The target is a dinitrogenase iron-molybdenum cofactor biosynthesis domain-containing protein from Piscirickettsiaceae.

Target sequence: MKIAFSSPNGKTLAGHAGKCPGFVVMEVKEGDVTSSLRVKLAKDQVFSQLAGPLSALPEHPLQGIDKLVTKGCGEGLVRRLASDGIEVIVTDVDTPEAFMETLTKV

Starting nanobody, numbered sequentially along the chain: EVKLVESGGGLVQPGGSLRLSCAASGRIFSINSMGWYRQTPGKQRDLVAGIFSDGWTNYGDSVKGRFTISRDNTKNTVYLQMNSLKPEDTAVYYCAALLYLEGSLALREYWGQGTQVTVSS

Predicted structure:
């Protein structure tokens, strides 16, 4: 399972997922984090700039994620990601590490 | 608007038992998970117990074997049965839920106001 966290600084969770230029992508197996990478998006790769679904962009750095965790996400982006099978989770938790300790089966 | 209401906290002697309840109300489409966290002053909130829509449960290491989470699907309510209570279980206990609102596809996190549990002789 791959989880992307809105995090321009690579350390704390941020809102405004549609305009977010940076993410932490964690790979999780049976509740354990097996990898964690910082991912930066080019200007034309930021979600608000995409003309179509993520699934139609095989070169996109966030292709293959299962979940997006953020402090805020517009309903339009929520629906677009859901159409690609990507679940959006909106939370007030401050860090990707703290999120992994919540009521989720990740 | 979603509201989580905790009840059942109080003062109990070591070795005693308490049962906490948390009821979720509002325009809820579905509940993904509910559960309990606890917090002592100056510390982070710790997961105590969680229960998921498929019945899977999860417990913090310090409470395994002593605490049991359960739910009443007809009332959007979860319960925490706390047995063999120890002074170190003294904390504010918060109910939390991850759920979908009507009309939204995002999973959202909600918290209750907290209920004090004190274990002291």
């Amino acid at each position: 399972m791959k989880i992307a966290f809105s995090s321009p600084n690579g350390k704390t969770l941020a809102g405004h997922a549609g305009k977010c230029p940076g993410f932490v992508v964690m790979e999780v197996k049976e509740g354990d984090v097996t990898s964690s990478l910082r991912v930066k998006l080019a200007k034309d790769q930021v979600f608000s700039q995409l003309a179509g679904p993520l699934s139609a962009l095989p070169e996109h750095p966030l292709q293959g994620i299962d979940k997006l965790v953020t402090k805020g996400c517009g309903e339009g982006l929520v629906r677009r990601l859901a159409s690609d099978g990507i679940e959006v989770i909106v939370t007030d938790v401050d860090t990707p590490e703290a999120f992994m300790e919540t009521l989720t089966k990740v | 608007e979603v509201k989580l209401v905790e009840s059942g906290g109080g003062l109990v002697q070591p070795g005693g038992s308490l049962r906490l309840s948390c009821a979720a109300s509002g325009r809820i489409f579905s509940i993904n998970s509910m559960g309990w966290y606890r917090q002592t002053p100056g510390k982070q909130r710790d997961l105590v117990a969680g229960i998921f829509s498929d019945g899977w449960t999860n417990y913090g290491d310090s409470v395994k074997g002593r605490f049991t989470i359960s739910r009443d699907n007809t009332k959007n309510t979860v319960y925490l049965q706390m047995n063999s209570l120890k002074p170190e279980d003294t904390a504010v206990y918060y109910c939390a839920a991850l759920l979908y609102l009507e009309g939204s596809l995002a999973l959202r996190e909600y918290w209750g106001q907290g209920t004090q549990v004190t274990v002291s002789s």

Every structure and binding effect described here is a computed prediction, not a measurement.

## N58R in CDR2

Is N58R a good or a bad idea for binding? A bad one here, as predicted binding drops. Neither the starting nanobody nor this mutant can be placed reliably on the target, so contacts cannot tell us why. The start remains the current lead.

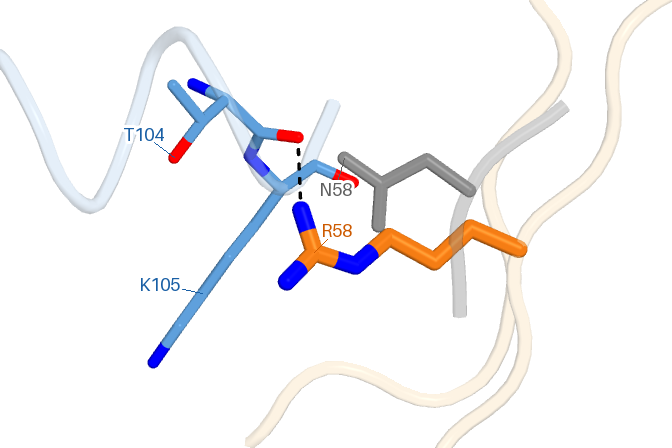
N58R near target Thr104 and Lys105, with the old side chain in gray, the new one in orange and target residues in blue. Here and below, any dashes link polar atoms that lie close in one sampled model; the description keeps to bonds found in a majority of the models.

## L98Y in CDR3

Should we expect L98Y to boost binding? No, expect a decline. An aliphatic side chain becomes a larger aromatic one, but with the binding mode uncertain before and after, we have no structural explanation. Leu98 stays.

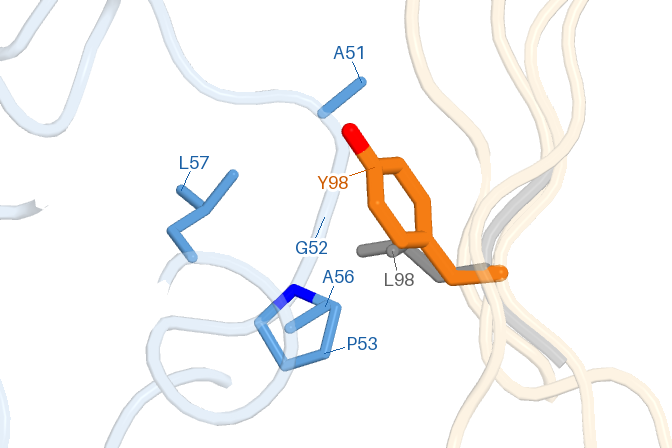
L98Y near target Ala51, Pro53 and Leu57, with the old binder laid onto the new pose.

## E109Q in CDR3

Does E109Q push affinity up or down? Neither direction, according to the prediction. The substitution removes a negative charge at nearly constant size, and the complex remains ill defined. We keep the starting design.

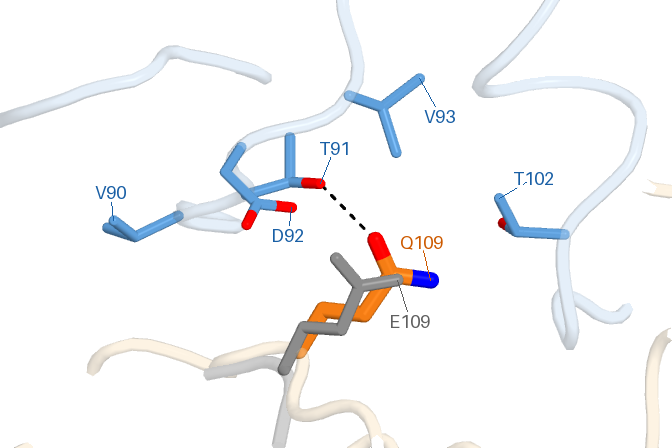
E109Q near target Val90, Thr91 and Asp92.

## F52H in CDR2

Is binding gained or reduced with F52H? Gained, in the model, and the nanobody now adopts a well-defined position. Yet His52 itself makes no consistent contact with the target, so no direct interaction accounts for the advantage of this smaller, more polar ring. The mutant becomes the current lead.

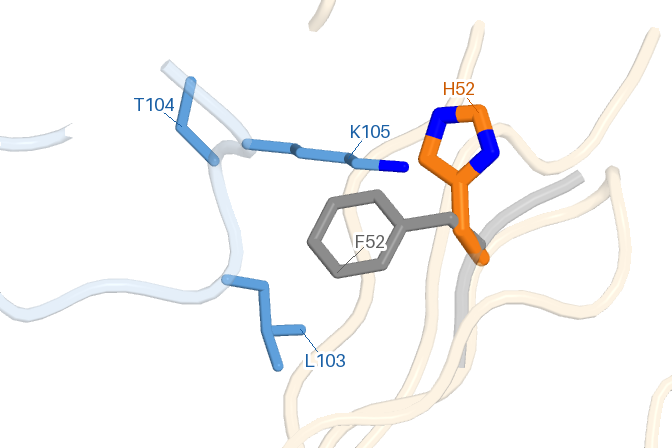
F52H near target Leu103, Thr104 and Lys105.

## L107F in CDR3

What about L107F, good idea or bad? Bad, with a steep fall in predicted binding. In the current lead, Leu107 forms backbone-to-backbone hydrogen bonds with Val88 and Val90 in a target strand, and its side chain rests on Ile89 between them. The mutant has no reliable placement, perhaps because a rigid ring fits poorly beside that pairing. We keep leucine.

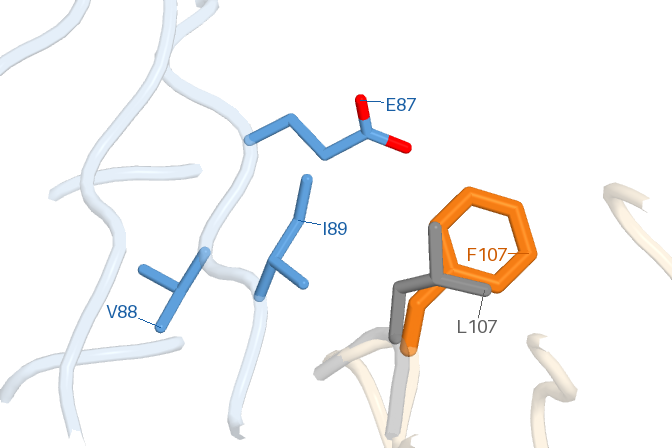
L107F beside target Glu87, Val88 and Ile89.

## S33L in CDR1

Should S33L strengthen binding? No, a decline is predicted. The binder's Ser33 only grazes target Leu103. Leucine might seem a natural partner for that hydrophobic residue, but the binding mode becomes uncertain, which suggests too little room for it. Serine stays.

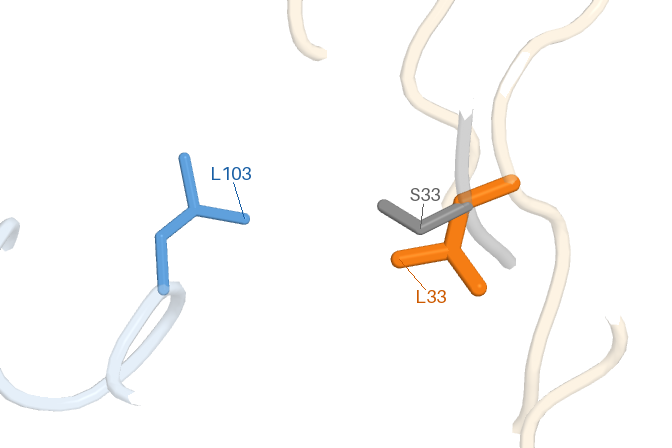
S33L beside target Leu103.

## L98S in CDR3

Which way would you say L98S moves affinity? Down, and far down, in the prediction. The binder's Leu98 lies against Leu103 and Thr104 in a target loop. Small, polar serine probably cannot supply that packing surface, and the mutant loses its defined position. The current lead stands.

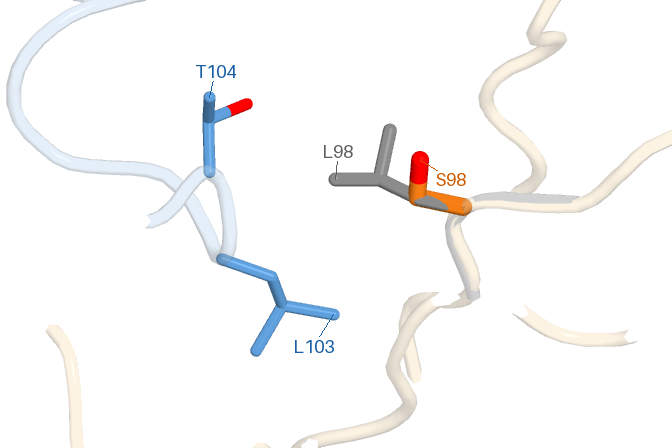
L98S near target Leu103 and Thr104, with the mutant laid onto the earlier design's pose.

## L105I in CDR3

Do we gain or lose binding with L105I? We lose a great deal, the model says. The binder's Leu105 leans on Arg79 in a target helix, whereas the isoleucine mutant finds no dependable fit. The two side chains are the same size, so the likely issue is shape, since isoleucine branches closer to the backbone. Leu105 stays.

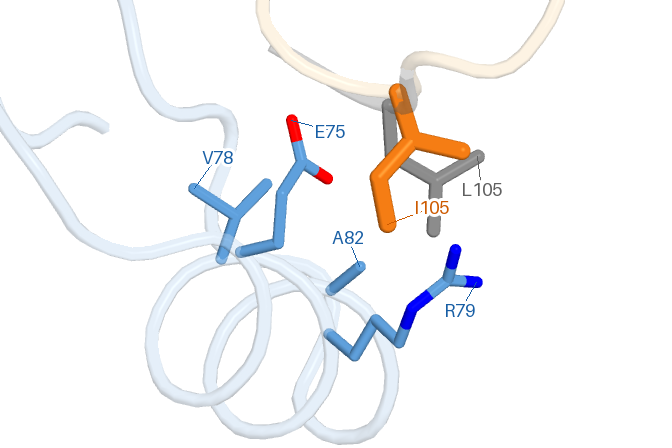
L105I near target Glu75, Val78, Arg79 and Ala82.

## L98Y with E109Q

Is it a good idea to make L98Y and E109Q together? It is: predicted affinity rises, and the double mutant becomes the current lead.

Tyr98 keeps leucine's contacts with target Leu103 and Thr104, extends to Ile89, Thr91 and Phe99, and hydrogen-bonds to Thr91. Gln109 retains glutamate's backbone pairing with target Val90 and its hydrogen bond and packing with Thr91. It adds a hydrogen bond to the backbone of target Asp92, plausibly because an amide can donate where a carboxylate only accepts. In the binder's framework, Leu47 now meets target Leu103, while Tyr37 stops packing against target Thr102.

Neither substitution helps alone in the starting design, and neither is tested alone alongside His52, so we cannot divide the credit.

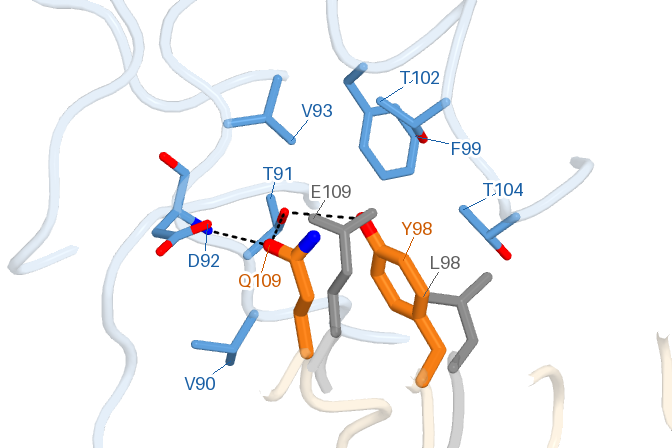
L98Y and E109Q near target Val90, Thr91, Asp92, Phe99 and Thr104.

## A106W in CDR3

Can we expect a boost from A106W? No, expect a large decline. The binder's Ala106 tucks its methyl group against target Val78 and Val88, where a helix meets a strand. Tryptophan is probably too bulky for that space, and no clear complex emerges. We keep alanine.

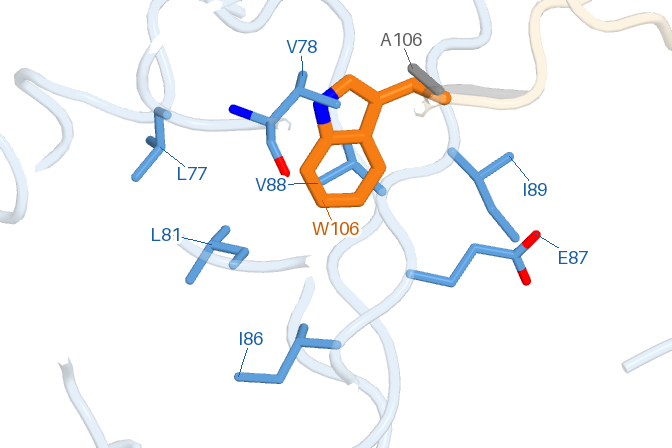
A106W near target Val78, Leu81 and Val88, with the mutant laid onto the earlier design's pose.

## S104N with L107W

Do S104N and L107W together send affinity up or down? Sharply down, as computed. In the current lead, Ser104 hydrogen-bonds to target Glu75 and Leu107 pairs with the target strand, but the mutant cannot be placed with confidence. The L107F result makes tryptophan a suspect, although this pair does not separate the two effects. Neither is carried forward.

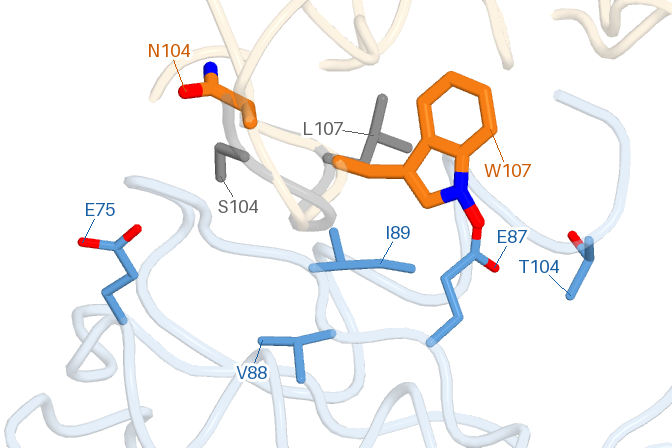
S104N and L107W near target Glu75, Glu87, Val88 and Ile89.

## Y98F in CDR3

Is binding gained or reduced with Y98F? Greatly reduced, in the prediction, and the binding mode is no longer clear. Phenylalanine lacks only the hydroxyl, which points to the hydrogen bond from Tyr98 to target Thr91. Leucine supports a defined complex without that bond, so perhaps it is specifically a ring at this position that needs a polar anchor. Tyrosine stays.

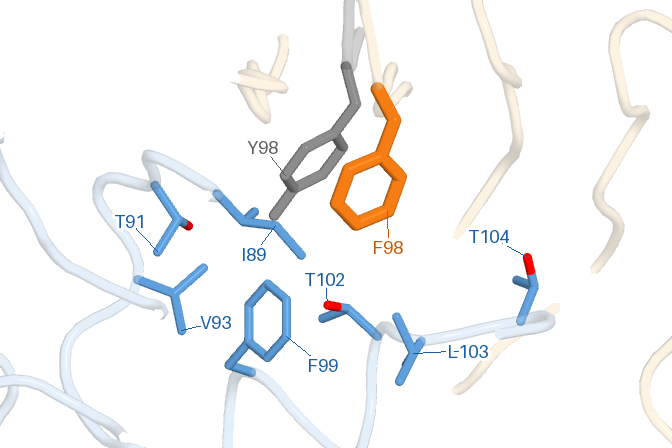
Y98F near target Ile89, Thr91, Phe99 and Leu103.

## L107V in CDR3

Good idea or bad to try L107V? Bad, as modelled binding falls heavily. Valine generally suits strands, yet Leu107's pairing with target Val88 and Val90 gives way to an uncertain placement. The shorter side chain may not reach target Ile89 well. With both larger and smaller residues faring poorly, the site seems to favor leucine's particular shape, and we keep it.

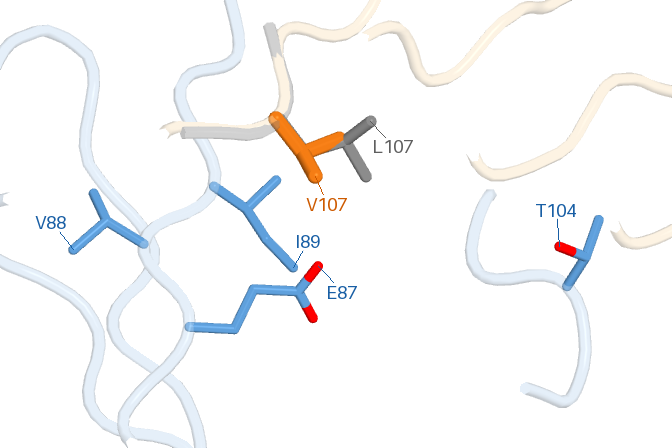
L107V beside target Glu87, Val88 and Ile89.

## N58R on the current lead

Should we expect N58R to boost binding in this background? Yes, a boost is predicted, and the mutant becomes the current lead. Asn58 has no lasting contact with the target, whereas the longer Arg58 hydrogen-bonds to the backbone of target Glu101 and Thr102. Arginine's several donors suit backbone carbonyls. The same substitution fares worse in the starting design, so its value probably depends on the rest of the interface holding it within reach.

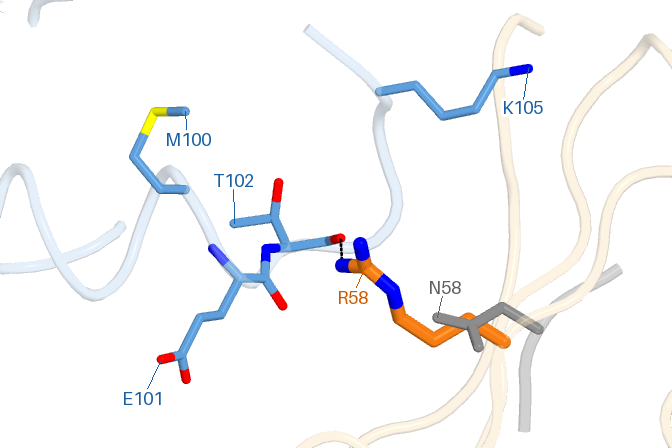
N58R near target Met100, Glu101, Thr102 and Lys105.

## G35L in CDR1

In your view, does G35L raise or lower affinity? Neither, it seems from the model. Gly35 just brushes target Leu103, while Leu35 rests against target Thr102. Meanwhile the binder's Asn32 loses its hydrogen bond to target Thr104, and its Ser33 and Tyr37 lose their packing against target Leu103. Gain and losses may cancel, and the current lead keeps glycine.

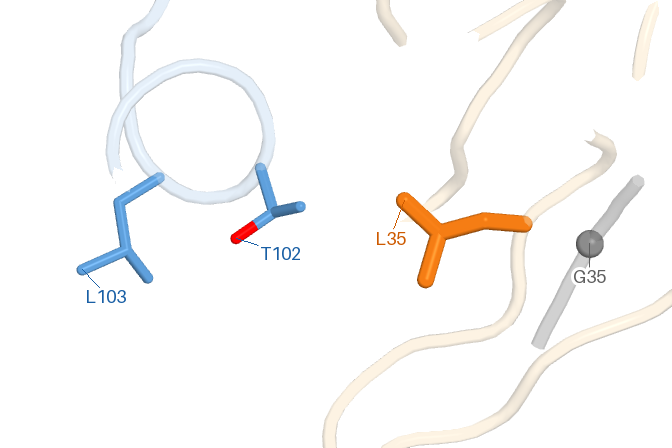
G35L beside target Thr102 and Leu103.

## W56E in CDR2

Is binding gained or lost with W56E? Lost, by a wide predicted margin. The binder's Trp56 lies against target Lys105. You might imagine glutamate forming a salt bridge there, but it holds no steady contact and the nanobody shifts.

On the binder, Tyr37 trades packing against target Leu103 for packing and a backbone hydrogen bond at Thr102, and Gln44 meets target Glu101. The binder's Asn32 and Ser33 lose their contacts with target Thr104 and Leu103, respectively. A broad ring apparently serves this lysine better than an opposite charge at position 56, so tryptophan stays.

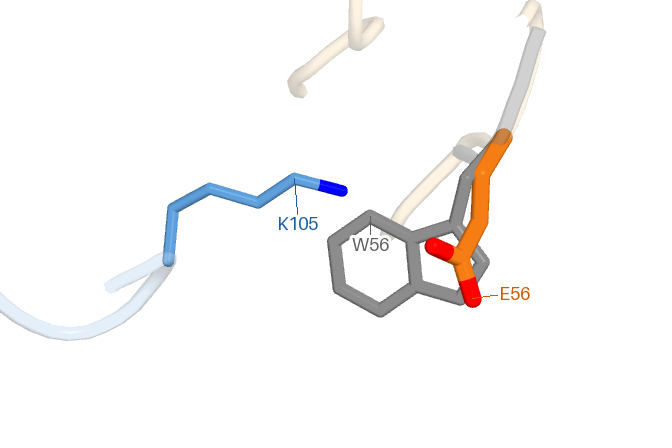
W56E near target Lys105, with the old binder laid onto the new pose.

## S104H in CDR3

Is S104H a good or a bad idea? A good one, as predicted affinity rises, and the mutant becomes the current lead. Ser104 hydrogen-bonds to target Glu75, whereas His104 only skims it. Elsewhere, the binder's Ser33 gains a hydrogen bond and packing with target Thr104. The local contacts do not explain the improvement, which may come from a small adjustment across the interface.

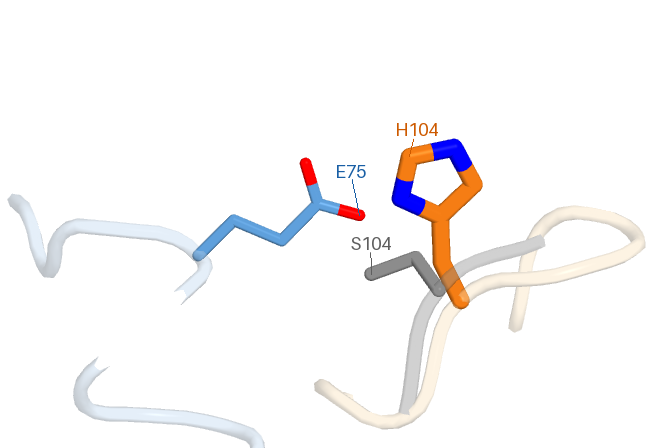
S104H beside target Glu75.

## What this target wants from a binder

The best design of the series carries F52H, N58R, L98Y, S104H and E109Q. It has a confidently modelled interface and is predicted to bind far better than the start.

Final sequence: EVKLVESGGGLVQPGGSLRLSCAASGRIFSINSMGWYRQTPGKQRDLVAGIHSDGWTRYGDSVKGRFTISRDNTKNTVYLQMNSLKPEDTAVYYCAAYLYLEGHLALRQYWGQGTQVTVSS

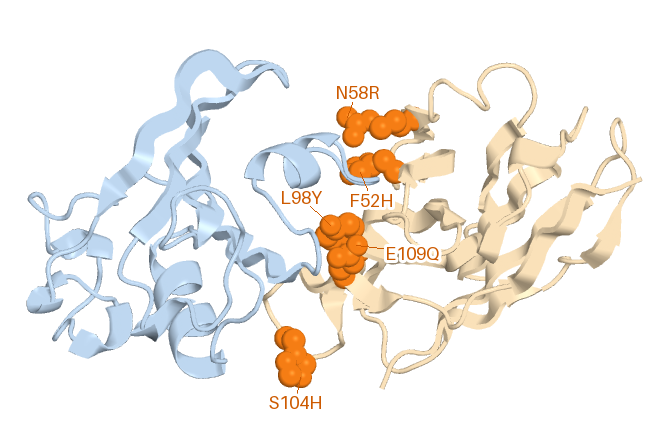
The whole final complex, with the target in pale blue, the binder in pale orange and side chains that differ from the start as orange spheres.

The predictions favor a CDR3 that pairs with the target strand at Val88 and Val90, using the backbones of Leu107 and Gln109. Beside them, they favor a small Ala106 against target Val78 and Val88, and Leu105 against target Arg79. At binder position 98 they favor tyrosine, in the company of His52 and Gln109. Its ring spans the target's strand and terminal loop, and in the final complex it hydrogen-bonds to target Thr91 and Thr102.

In CDR2, the favored arrangement surrounds target Lys105 with the rings of His52 and Trp56 and a salt bridge from Asp54, while Arg58 reaches the target backbone at Glu101 and Thr102. In CDR1, a small, polar Ser33 suits target Leu103 and Thr104. Histidine is preferred at binder position 104, though it makes little contact.

The predictions argue against added bulk at binder positions 33 and 106, isoleucine at 105, aromatic rings or valine at 107, serine or phenylalanine at 98, and glutamate at 56. They also favor judging each substitution in its context, since N58R lowers predicted binding in one background and raises it in another.